Recognizing an aromatic patch bordered by charge

A protein surface that sets aromatic rings beside charged groups poses two problems at once. The rings reward a nonpolar cover, while the charges are costly to strip of water unless a polar partner takes its place. The target here, a bacterial polymerase beta nucleotidyltransferase domain-containing protein, offers such a surface to an antibody Fv. All structures and changes in binding described here are computed, not measured.

Target sequence: MDISKCANYLKDKEKRKIWEREKIRRKAMAKLSLLNKILSNFSEVKKAYIFGSIIKEGKFRENSDIDIALEGKVKGDYFLIWSELEEKLNEGVDLRILNSGVTSQIIKKEGKLIYERRN

Starting antibody: VH: EVQLVESGGGLIQPGGSLRLSCSASEFTRRFLLMTWVRQAPGKGLEWVSIIGRSGRTNYADSVKGRFSISRDDSRNTLYLQMNSLRAEDTAVYYCARRRKPTRENLPVDGQLIWGQGTMVTVSS VL: QSALTQPPSASGSPGQSVTISCTGTRSEDDWEEGVSWYQQHPGKAPKLIISELSRRPSGVPARFSGSKSGNRASLTVSGLQTEDEADYYCSSFLTSQKIYVFGTGTKVTVL

Numbering runs sequentially along each chain. Antibody residues are marked heavy or light, and all others belong to the target. The site centres on the helical residues Y78, F79 and W82, flanked by acidic side chains and the strand from D94 to I97. The starting antibody is the initial running best, and each design is built on the running best and compared with it.

The first design combines heavy R103M with light E33W and S96G, and predicted affinity is much lower. In CDR-H3, methionine gives up the arginine's hydrogen bond to the N41 backbone and its packing on L80. The CDR-L1 tryptophan keeps contact with K75 and reaches F79, while the glycine loses a faint touch on R96. The pose shifts, and the added aromatic contact evidently does not make up for the other changes.

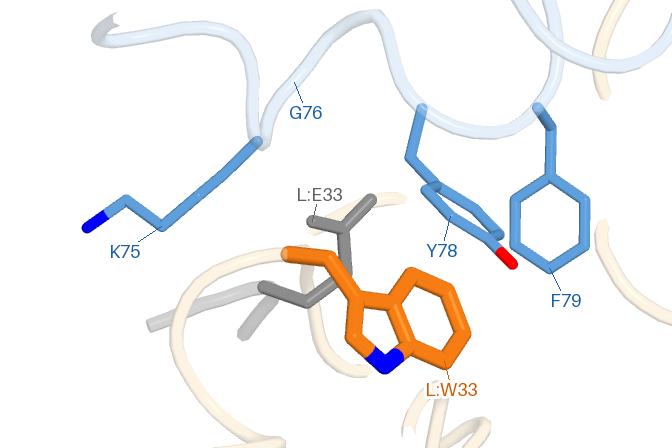
Light E33W near target K75, G76, Y78 and F79, with the old side chain gray, the new one orange and target residues blue. The close-ups each come from a single predicted structure, whose polar contacts are dashed; some don't hold up in repeat predictions, and the text doesn't count them.

With heavy R98P and P101I and light Y100I, predicted affinity is again much lower, and no reliable pose emerges. Both heavy positions previously lay against F79, with the proline also covering L80 and S83; the light tyrosine had no stable contact. Relocating a proline within CDR-H3 may reshape the loop, since its ring restricts the backbone.

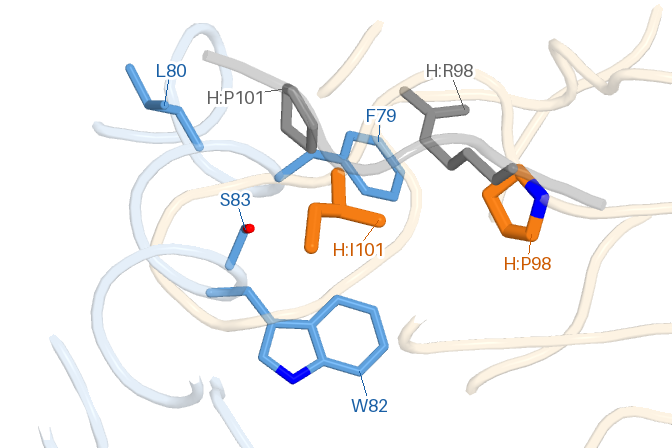
Heavy P101I and R98P, laid onto the earlier pose, with target F79, L80, W82 and S83.

Heavy R53Y, R98K and K100Q give much lower predicted affinity, also without a dependable structure. Heavy R53 and K100 only grazed E86 and S83, whereas heavy R98 rested on F79. Lysine keeps the charge but lacks arginine's flat guanidinium group, which can lie against a ring. The set also removes two positive charges near an acidic helix, and either change could matter.

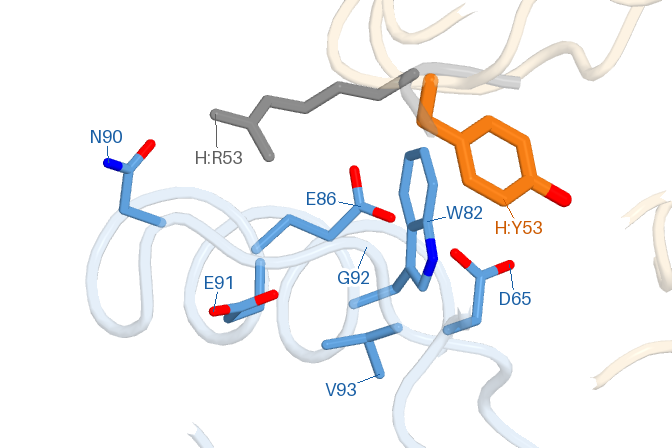
Heavy R53Y with target D65, W82, E86, N90, E91, G92 and V93.

Predicted affinity is much lower for heavy L33P, S54D and R98Y, and the model cannot place the antibody with confidence. The original residues contacted W82, D65 and F79, respectively. Aspartate replaces a hydrogen-bond partner of D65 with a like charge, a plausible penalty on top of disturbing two aromatic contacts.

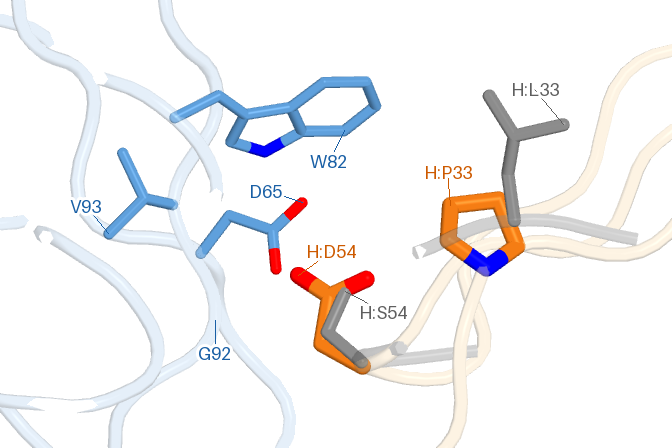
Heavy S54D and L33P, laid onto the earlier pose, with target D65, W82, G92 and V93.

Heavy L33F and L106A with light K98Y likewise leave predicted affinity much lower. The phenylalanine still meets W82, and the alanine sheds only marginal contacts. In CDR-L3, however, light K98 had a salt bridge to D94 and hydrogen bonds to Y78 and the L95 backbone. Tyrosine retains only its packing on W82, so the lost polar network is the likeliest cause.

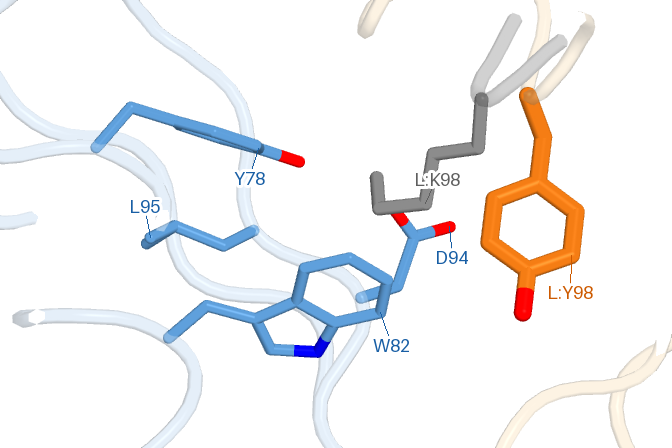
Light K98Y with target Y78, W82, D94 and L95.

For heavy K100V with light G34I and S96G, predicted affinity is higher. Light G34 made no stable contact, but isoleucine there lies against both Y78 and F79. The valine and the new glycine barely reach the target. Light W31 also gains R96 and T103, although light K98 loses its bond to Y78. Covering two rings with a branched hydrocarbon is the most natural explanation, though it is not tested alone. All three substitutions enter the running best.

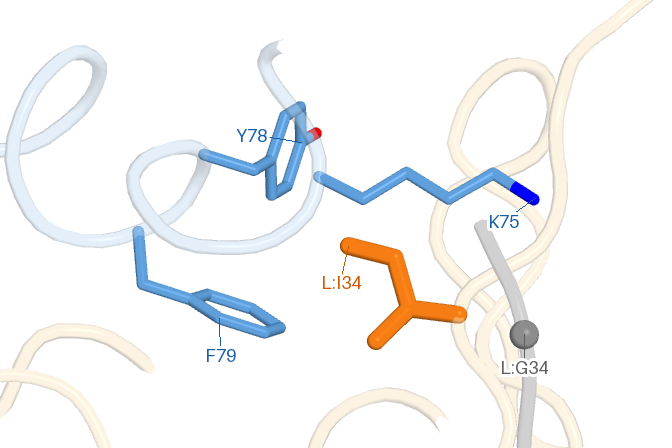
Light G34I with target K75, Y78 and F79, the old binder laid onto the new pose.

Heavy T102K with light E33N and R55K leaves predicted affinity about the same. Light E33 had bonded to K75 through its backbone, and light R55 to the backbone of G76; their replacements only brush these residues. The heavy lysine loses a slight contact with L80. These peripheral bonds appear dispensable, and the running best stands.

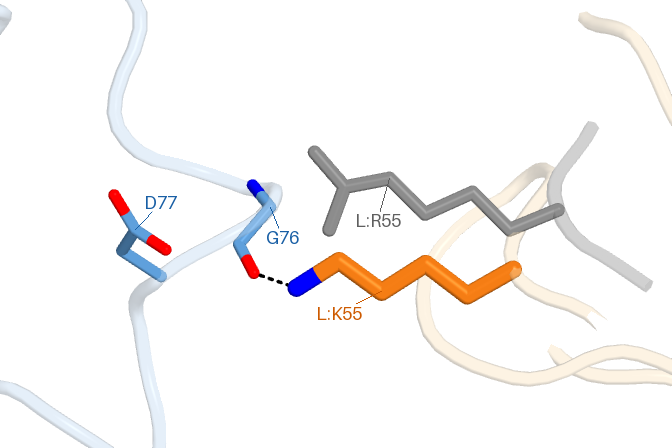
Light R55K with target G76 and D77.

Pairing heavy P101I with light R55K yields higher predicted affinity. This time the CDR-L2 lysine keeps the arginine's contacts with G76 and adds a salt bridge to D77. The isoleucine leaves F79 but stays on L80, and its backbone bonds to S83, which may reflect the amide hydrogen that proline lacks. Heavy L32 and R53 also reach E86, and heavy V100 reaches E87. Both substitutions are carried forward. Each appeared earlier in a set that brought no gain, a reminder that outcomes belong to combinations.

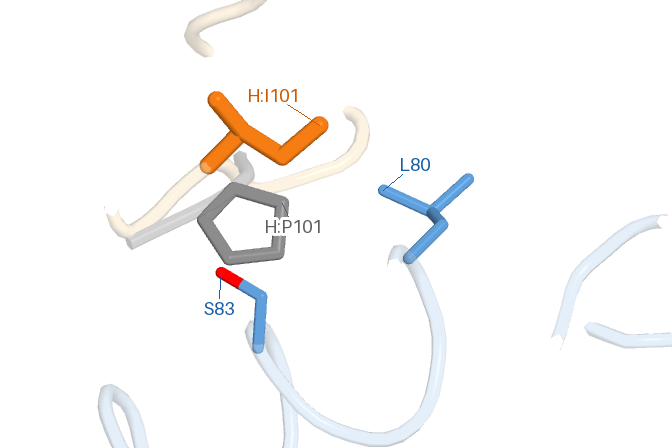
Heavy P101I with target L80 and S83, the old binder laid onto the new pose.

Heavy R98L with light D30R and E52L makes predicted affinity much lower. The heavy leucine scarcely reaches F79, and the light leucine stays on that ring but loses a hydrogen bond to its backbone. Light R30 trades bonds to N99 and T103 for a D94 salt bridge that brings it close to the like charge of R96. The pose moves and heavy S54 loses D65, suggesting that one new ion pair is poor compensation for several established hydrogen bonds.

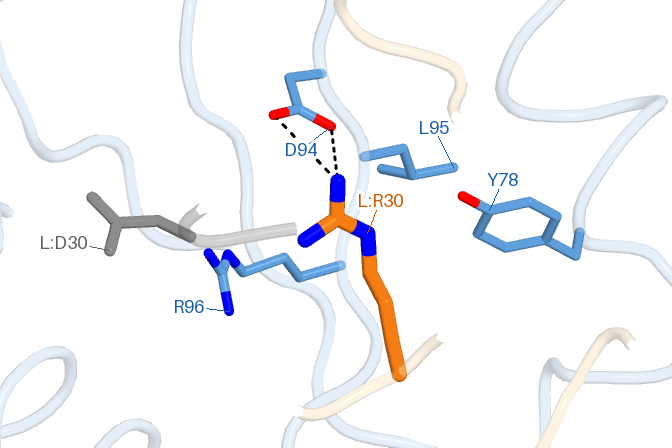
Light D30R with target Y78, D94, L95 and R96, the old binder laid onto the new pose.

When heavy L33D and R53L accompany light T95K, predicted affinity is much lower and the pose is uncertain. The replaced residues packed on W82, E86 and Y78, respectively. A carboxylate is probably a poor cover for tryptophan, and leucine offers E86 no countercharge.

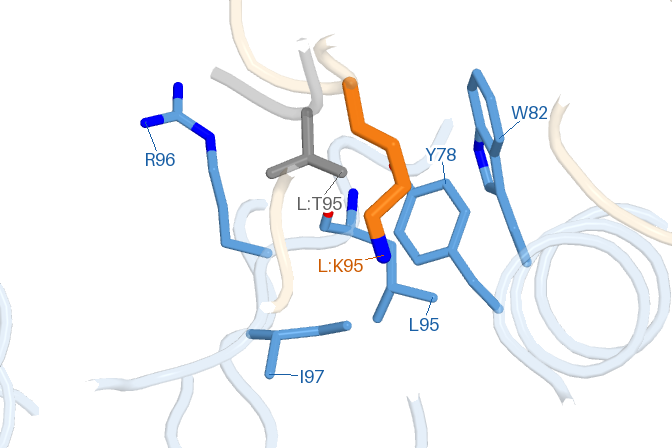
Light T95K, laid onto the earlier pose, with target Y78, W82, L95, R96 and I97.

Much lower predicted affinity also follows heavy R53I, R56I and V100E, again with no trustworthy pose. The two CDR-H2 arginines had met E86 and D94, the latter through a salt bridge, and the valine lay on E87. Removing two cations and adding an anion probably works against this acidic border.

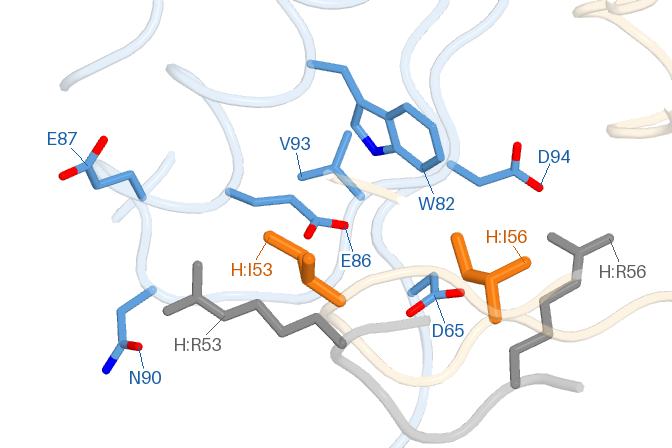
Heavy R56I and R53I with target D65, W82, E86, E87, N90, V93 and D94.

Heavy R53P and T102A with light T95S produce much lower predicted affinity. The proline extends from E86 to W82 and E87, the alanine loses E87, and the serine bonds to Y78 and the L95 backbone. The new contacts come in a shifted pose, where heavy L32 leaves W82 and heavy S54 leaves D65. Those losses may outweigh the gains, but the contacts do not settle it.

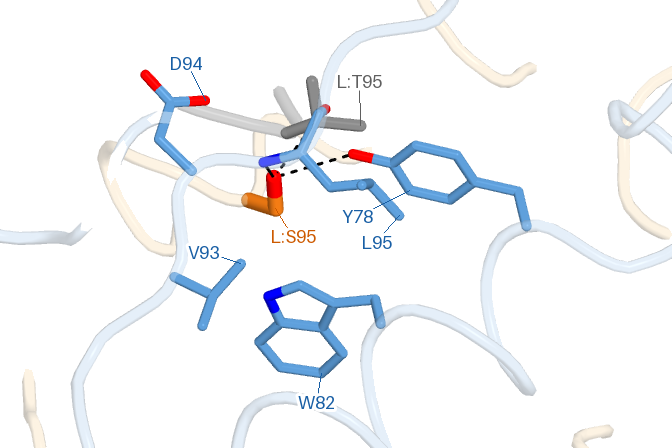
Light T95S with target Y78, W82, V93, D94 and L95, the old binder laid onto the new pose.

With heavy G52T and T102K and light T95D, predicted affinity is higher. Threonine packs on W82 where glycine made no stable contact. The aspartate stays against Y78 and adds a hydrogen bond to the I97 backbone, whose amide suits a carboxylate acceptor. The lysine gives up packing on E87, while light K98 regains its bond to Y78. Added ring cover and better polar pairing may both contribute, and this design becomes the running best.

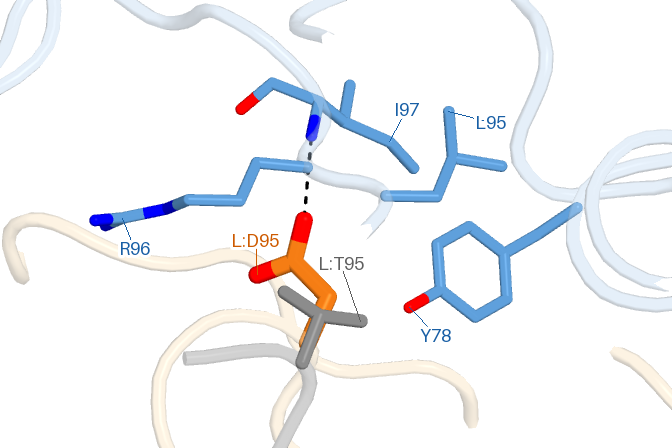
Light T95D with target Y78, L95, R96 and I97.

Heavy L32Q, R56G and R98K result in much lower predicted affinity, with no secure placement. Glutamine puts a polar amide where leucine covered F79 and W82, glycine removes a salt bridge now made with D65, and lysine again replaces the arginine on F79. Any of these could be responsible.

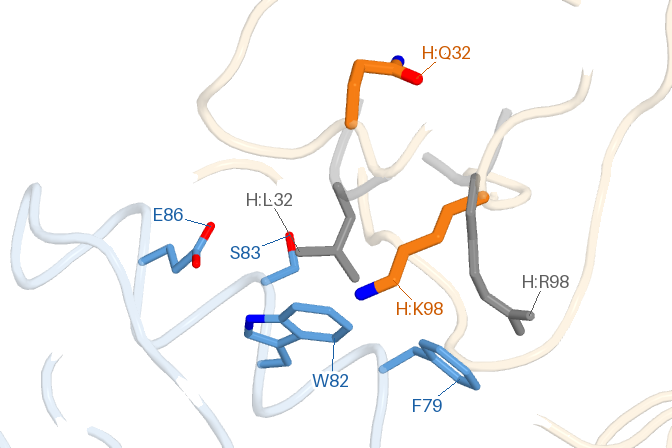
Heavy L32Q and R98K, laid onto the earlier pose, with target F79, W82, S83 and E86.

Predicted affinity is essentially unchanged by light E32I and L53R. Isoleucine loses the glutamate's packing on I97 and N99 and its hydrogen bond to N99. Arginine, replacing a leucine that grazed K75, reaches G76 and L80 and pairs with D77. Gain and loss may cancel, and neither substitution is kept.

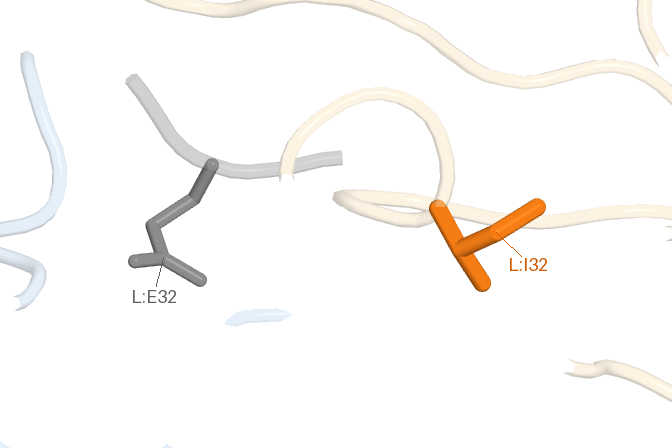
Light E32I, the old binder laid onto the new pose, with no target residue close enough to be drawn.

The best design overall carries heavy G52T, K100V, P101I and T102K and light G34I, R55K, T95D and S96G. Its predicted affinity is much higher than that of the starting antibody, and its interface is modelled with confidence.

Final antibody: VH: EVQLVESGGGLIQPGGSLRLSCSASEFTRRFLLMTWVRQAPGKGLEWVSIITRSGRTNYADSVKGRFSISRDDSRNTLYLQMNSLRAEDTAVYYCARRRVIKRENLPVDGQLIWGQGTMVTVSS VL: QSALTQPPSASGSPGQSVTISCTGTRSEDDWEEIVSWYQQHPGKAPKLIISELSKRPSGVPARFSGSKSGNRASLTVSGLQTEDEADYYCSSFLDGQKIYVFGTGTKVTVL

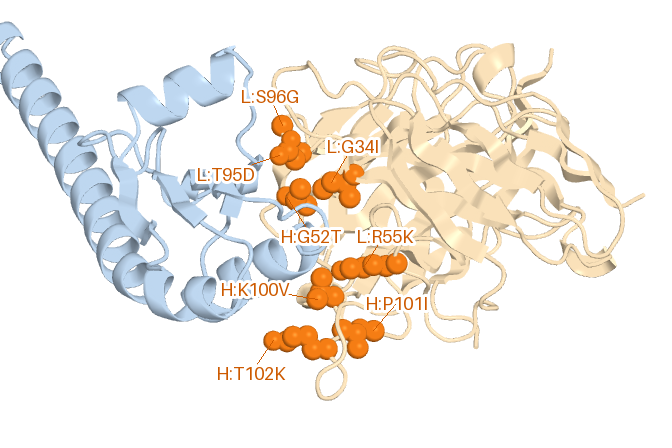
The whole final complex, with the target pale blue, the antibody pale orange and side chains that differ from the start as orange spheres.

The predictions favor close, largely nonpolar cover for Y78, F79 and W82: aliphatic side chains at heavy L32 and L33 and light I34, a ring at light F93, and a small branched residue at heavy T52. They also favor arginine at heavy position 98 against F79. Every design replacing it has much lower predicted affinity, though it is never changed alone.

Around the rings, the predictions favor matched polar partners: heavy R53 for E86, heavy S54 and R56 for D65, light K98 for D94, Y78 and the L95 backbone, and light D95 for the I97 backbone. The edge near K75 and D77 appears more tolerant. They disfavor stripping cations from the acidic border, placing carboxylates against it or against W82, and exchanging a side chain that makes several polar bonds for one that only packs.